# Reshaping a nanobody against a NUDIX hydrolase

Our target was a NUDIX hydrolase from an Elusimicrobiota bacterium. The site on it was a helical surface flanked by strands and loops, and the binder was a nanobody of 116 residues.

Here is the target sequence: MIKEFSSGGIVIRDDEILLILMKTITGEKVWTFPKGHIENGETQREAALREVFEETGVICEIIDEKEFYISHYFFYRNKKKIEKKVFWYLMKPVKDTGEIQTPQEIEDVKWVSIKESLGLLKYDSDKEMVAKLKEWKSR

And here is the starting nanobody: QVQLQESGGGLVQAGGSLRLSCVASGRTSSFIMTVWFRQAPGKERKFVAAIVGGETVYAESVKGRFTISRDNAKNTVHLQMNSLKPEDTAVYYCHSLFRGLGRFYWGKGTQVTVSS

Numbering runs sequentially along each chain, without an antibody numbering scheme. On the target, the helix presented charged E46, R50 and E54 alongside hydrophobic L49 and F53. Strands supplied I59 and K95, and loops added residues including N40, G41 and T97.

All structures were computer models, and every effect on binding was predicted from them, not measured. A script chose the substitutions, and each variant was built from and compared with the best design so far, which we will call the reference.

## 1. G102A

We began in the binder's CDR3, where the backbone of G102 hydrogen-bonded to target E46. G102A was expected to weaken binding, so the starting design remained the reference. The variant had no reliable bound arrangement, leaving no contacts to explain why an added methyl group hurt in this setting.

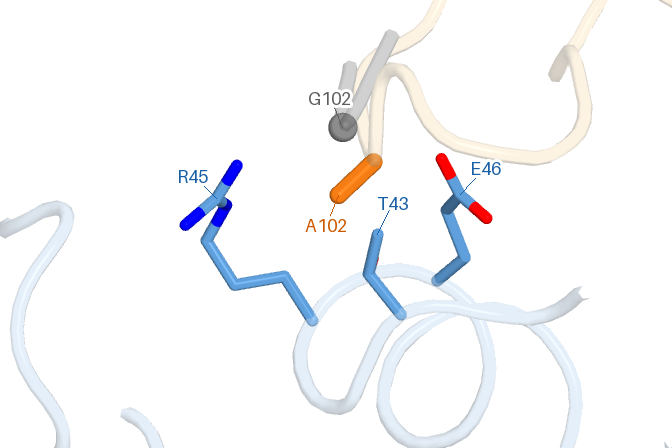
G102A is overlaid on the earlier design's pose, with the old residue in gray, the new one in orange, and target T43, R45 and E46 in blue. The close-ups each come from a single predicted structure, whose polar contacts are dashed; the text follows the consensus of the predictions, so the two can differ.

## 2. L97G

Next came L97G, at a CDR3 leucine that rested against target E46 and L49. Under this substitution, predicted binding was worse, and the leucine stayed. The complex could not be modelled with confidence. Glycine offers no side chain and loosens the backbone, so lost packing or a floppier loop may have been responsible.

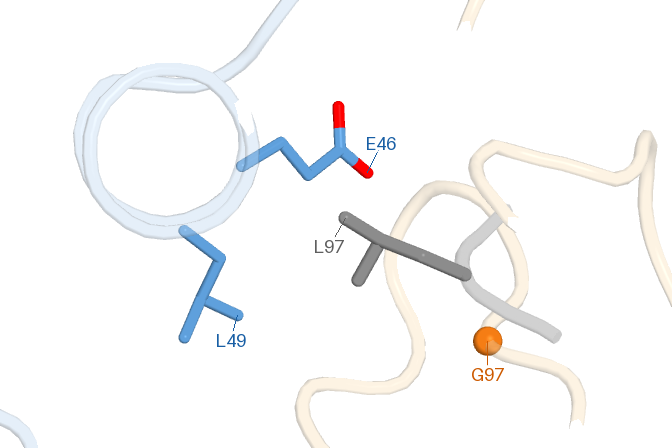
L97G is shown with target E46 and L49.

## 3. R99N

R99N shortened a CDR3 arginine that hydrogen-bonded to the backbone of target N40 and lay against target G41. As a result, computed affinity held about level, and the reference kept R99. The asparagine still lay against G41 and bonded to that residue's backbone instead. Apparently this target loop did not require a long, positive partner.

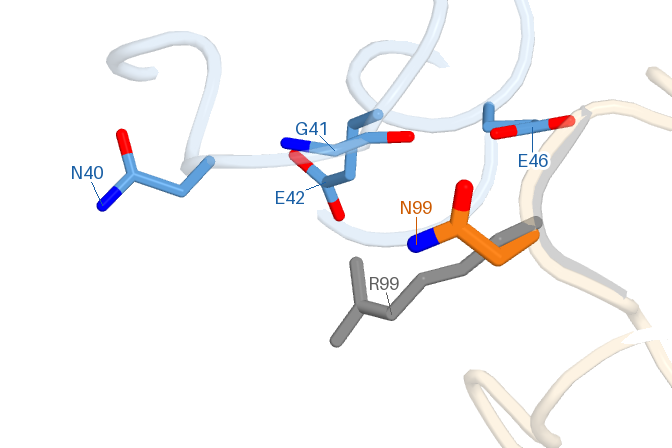
R99N appears beside target N40, G41, E42 and E46.

## 4. F98L

One position back, F98L replaced a phenylalanine that only grazed target E46. The predicted effect was favorable, and this variant became the reference. The leucine hardly reached E46 either, although binder framework residue F47 gained a contact with target E99. The local contacts did not explain the gain, which may have come from a shift in how the nanobody sat.

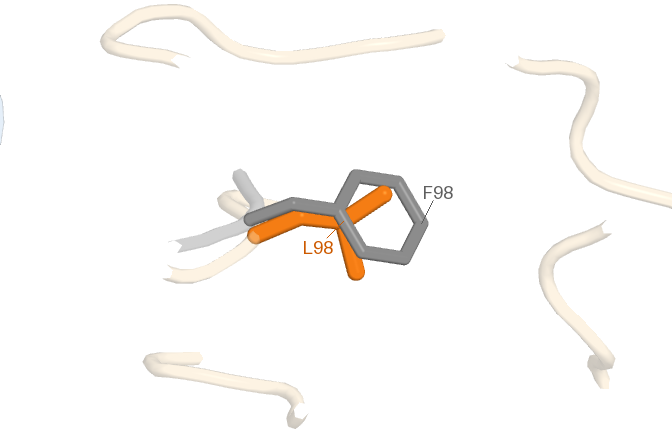
F98L is shown with no target residue near enough to be drawn.

## 5. I32M

Over in CDR1, I32M changed an isoleucine that leaned on target E46 and R50. The computed change in binding was a large decrease, and I32 was retained. No dependable pose emerged. Methionine is also hydrophobic, so the compact, branched shape of isoleucine probably mattered.

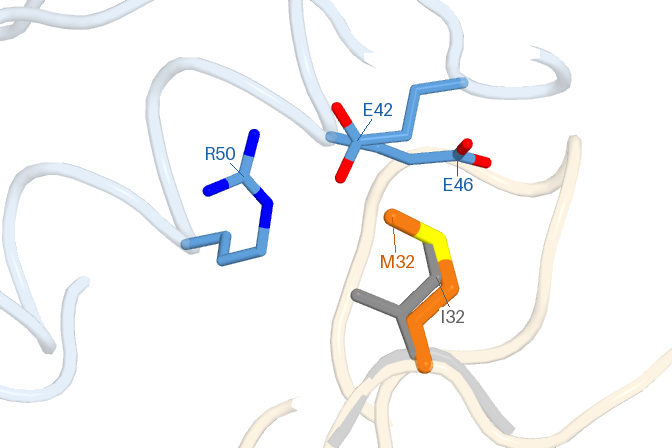
I32M is overlaid on the earlier design's pose, near target E42, E46 and R50.

## 6. V52R

In CDR2, binder V52 sat against target R50, F53 and E54. V52R was expected to improve binding greatly, and it joined F98L in the reference.

The arginine formed salt bridges with target E39 and E54 while still lying against R50. Pairing with those carboxylates presumably outweighed the repulsion from R50's positive charge. The wider interface shifted too: binder M33 reached target E54, binder F37 reached target T97, and binder E44 formed a salt bridge with target K95. Meanwhile, binder I32 lost target R50, and binder F104 lost target L49.

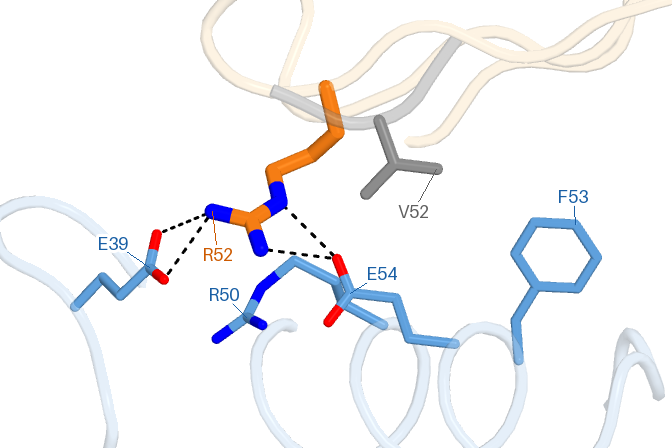
V52R is shown among target E39, R50, F53 and E54.

## 7. R52L+G102M

R52L+G102M changed both the arginine paired with target E39 and E54 and the glycine whose backbone bonded to target E46. Under this pair, modelled binding was far worse, and neither substitution was kept. The nanobody could not be placed reliably. Leucine cannot form salt bridges, which offered a likely explanation, but the bulky methionine may also have contributed.

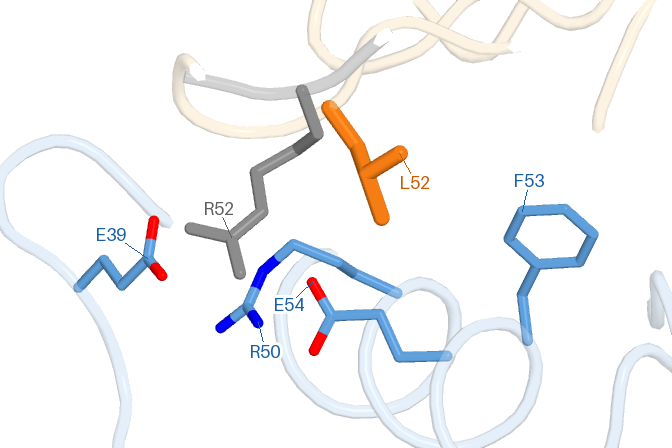
R52L appears with target E39, R50, F53 and E54.

## 8. F104V

Toward the end of CDR3, F104V replaced an aromatic ring that rested on target I59. As a result, predicted affinity fell sharply, and F104 stayed. There was no trustworthy pose to inspect, but valine may have been too short to cover I59 or to support the binder's own loop.

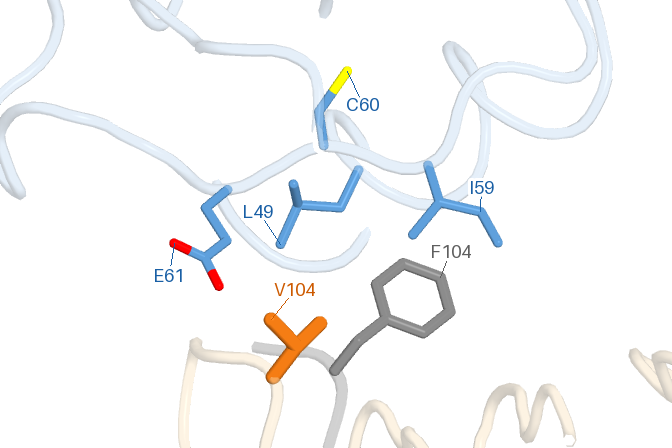
F104V is shown near target L49, I59, C60 and E61.

## 9. L98H+G100R

L98H+G100R altered a leucine that just brushed target E46 and a glycine that hydrogen-bonded to it through the backbone. The predicted effect was strongly unfavorable, so the reference stood. Modelling gave no convincing complex. An arginine near a glutamate might sound attractive, but the loop may have needed glycine's flexibility there. We cannot separate that from any cost of the histidine.

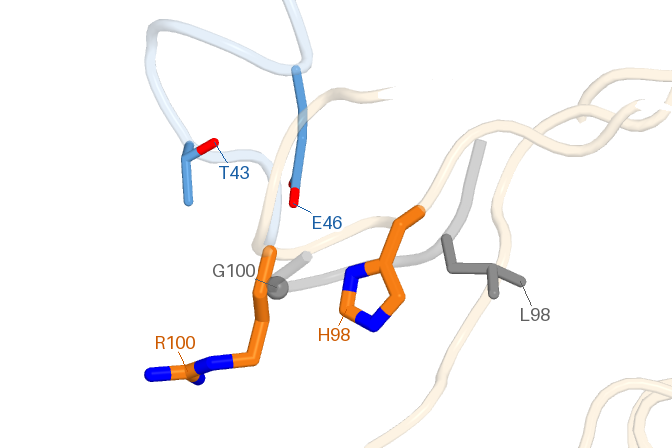
L98H+G100R is overlaid on the earlier design's pose, beside target T43 and E46.

## 10. L98Y+L101E

L98Y+L101E again changed the leucine at the fringe of target E46, now together with L101, whose backbone bonded to that glutamate. The computed change in binding was a steep decrease, and both leucines remained. The bound arrangement was uncertain. A new negative charge near E46 could have been repelled, though the tyrosine could also have disturbed the loop.

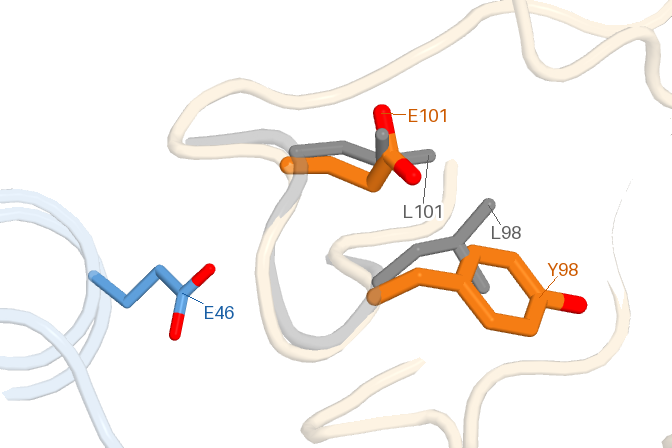
L98Y+L101E is shown with target E46.

## 11. G102A

G102A then came up again, on a reference now carrying F98L+V52R, where the glycine's backbone still bonded to target E46. This time it was expected to improve binding, and it was carried forward.

The alanine preserved the hydrogen bond and added a contact with target R45, a plausible source of the gain. Remember that the same substitution had been predicted to hurt the starting design. Perhaps the intervening changes had settled the nanobody into a position where a methyl group was useful, though we cannot say which of them mattered.

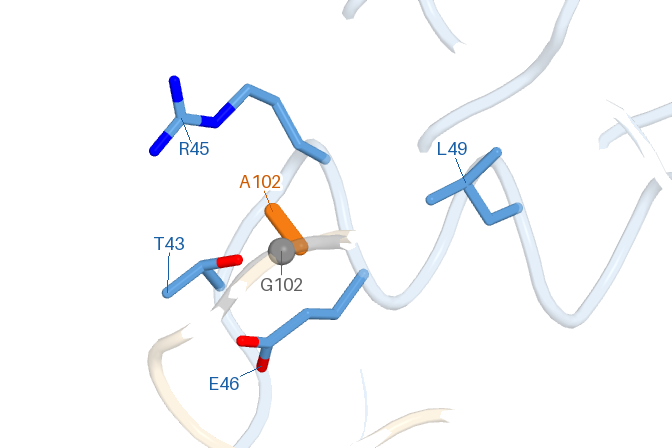
G102A appears beside target T43, R45, E46 and L49.

## 12. R99Q+R103L

R99Q+R103L replaced two CDR3 arginines. R99 bonded to the backbones of target N40 and G41, while R103 only skimmed target L49 and E61. Under this pair, predicted binding was much worse, and the variant was set aside.

Glutamine kept the contacts with G41 but lost the bond to N40, and leucine settled against E61. Those modest changes did not explain so large a drop. The earlier tolerance of R99N cast some suspicion on R103L, or on the combined loss of positive charge, but neither idea was tested separately.

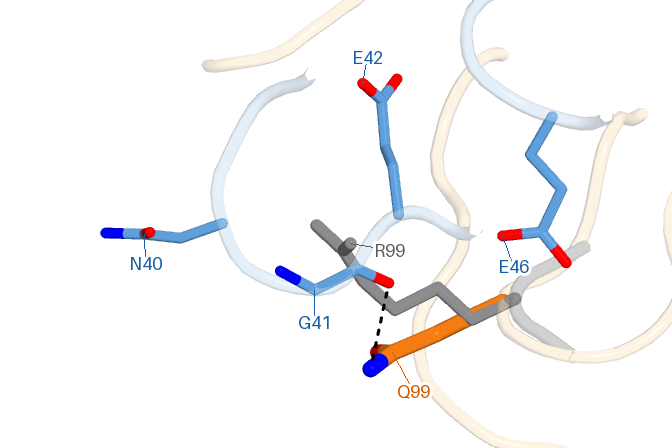
R99Q is shown with target N40, G41, E42 and E46.

## 13. I32E

Back in CDR1, I32E replaced the isoleucine that now leaned on target E46 alone. As a result, computed affinity decreased greatly, and the reference was unchanged. No reliable pose was found. Repulsion between the glutamates was a reasonable guess, as was the loss of isoleucine's fit.

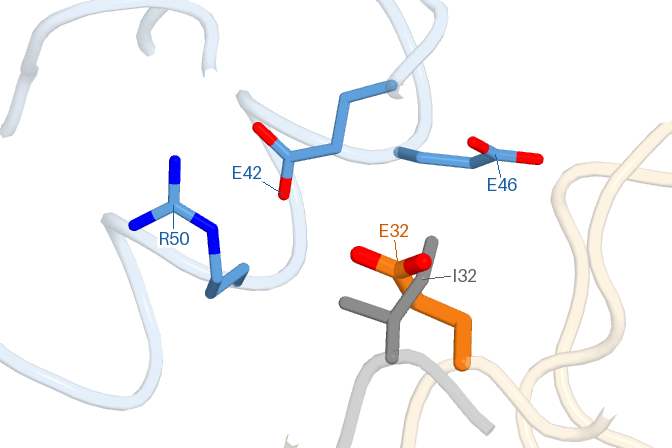
I32E appears near target E42, E46 and R50.

## 14. I32R

I32R put the opposite charge in place of that same isoleucine beside target E46. The predicted effect was strongly unfavorable, and I32 stayed again.

The arginine did form a salt bridge with E46, and it also bonded to the backbone of target G41 and touched target E42. However, binder A102 lost its backbone hydrogen bond to E46, suggesting that the arginine competed with CDR3. With methionine and glutamate also faring badly, the simplest reading was that this position depended on isoleucine's shape.

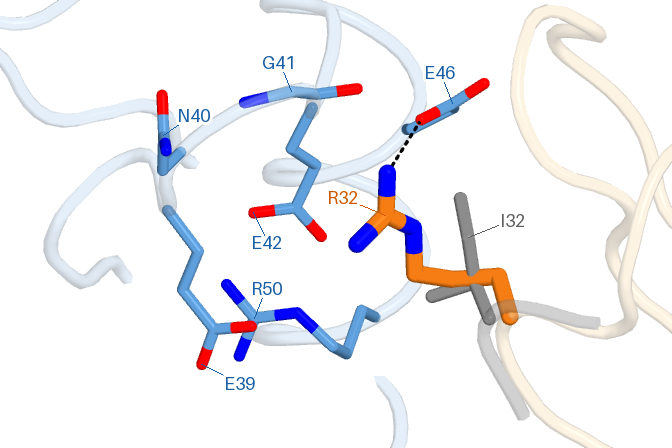
I32R is shown among target E39, N40, G41, E42, E46 and R50.

## 15. E55R+R99Y

E55R+R99Y reversed the charge of a CDR2 glutamate with no lasting target contact, and replaced the arginine bonded to the backbones of target N40 and G41. The computed change in binding was an increase, and both substitutions entered the reference.

Binder R55 formed a salt bridge with target E54, which binder M33 no longer touched. Binder Y99 gave up the hydrogen bonds and lay against target G41 and E42. Better charge matching, aromatic packing or both could have helped, since neither substitution was tried alone.

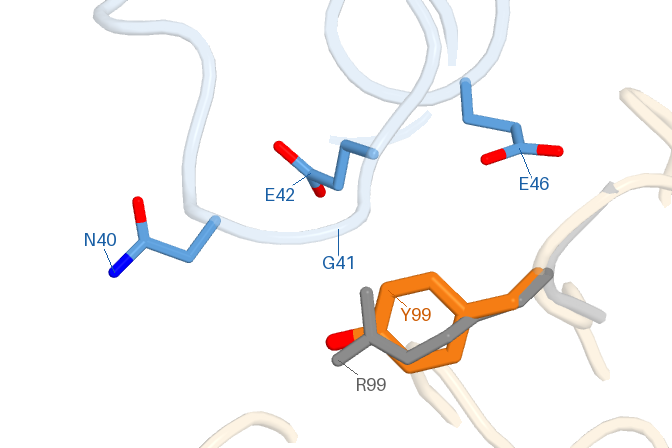
R99Y appears beside target N40, G41, E42 and E46.

## 16. Y99F

Y99F removed the hydroxyl from the tyrosine resting on target G41 and E42. It was expected to leave binding about as it was, so the reference kept Y99. Phenylalanine made the same contacts, suggesting that the hydroxyl contributed little.

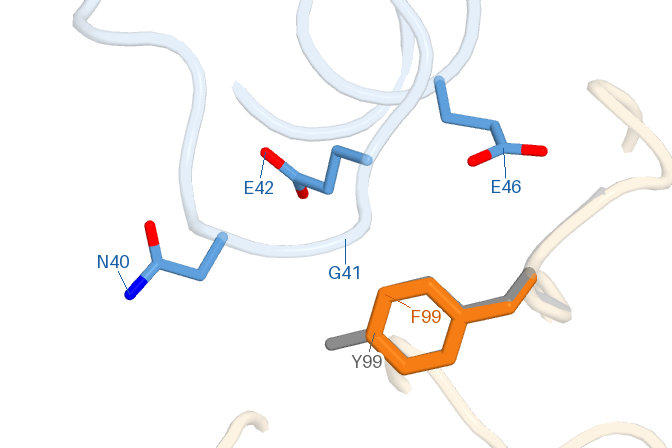
Y99F is shown with target N40, G41, E42 and E46.

## What this target wants from a binder

The best design carried V52R+E55R+F98L+R99Y+G102A. It was predicted to bind far better than the start, and its interface was modelled with confidence.

Here is its sequence: QVQLQESGGGLVQAGGSLRLSCVASGRTSSFIMTVWFRQAPGKERKFVAAIRGGRTVYAESVKGRFTISRDNAKNTVHLQMNSLKPEDTAVYYCHSLLYGLARFYWGKGTQVTVSS

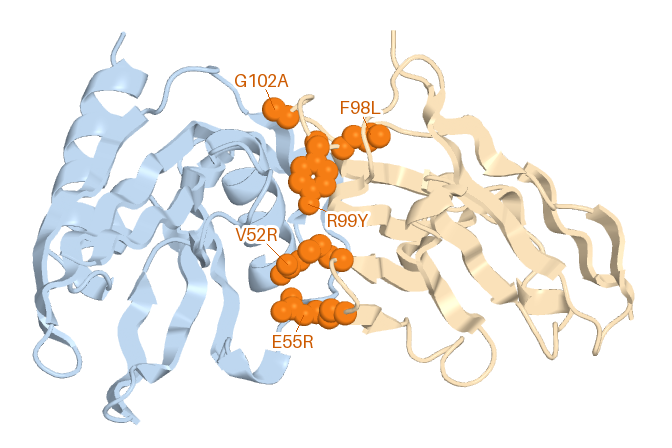
The whole final complex is shown with the target in pale blue, the binder in pale orange, and the side chains that differ from the start as orange spheres.

So what did the predictions favor? First, they favored positive charge in CDR2. Arginine at binder position 52, reaching target E39 and E54, gave the clearest gain. Binder R55 also paired with E54, although its own benefit was never isolated.

Second, they favored a CDR3 that held target E46 through the backbone of binder G100, L101 and A102, with isoleucine alongside at position 32. Alanine at 102 helped only in the later background, so a rejected substitution can deserve another try. Binder position 99 was more permissive, accepting polar or aromatic side chains, while leucine beat phenylalanine at 98 despite making little contact.

Third, they favored substantial hydrophobic side chains, with binder L97 on target L49 and binder F104 on target I59. Other contacts were present but never varied: binder M33 and V35 covered target F53, and framework residues F37, E44, R45 and F47 met the target stretch from K95 to E99.

The predictions argued against shrinking binder L97 or F104 and against replacing I32. Less directly, the paired substitutions warned against charge at 100 or 101 and against removing R52 or R103. Above all, they favored new contacts that left the backbone grip on target E46 intact.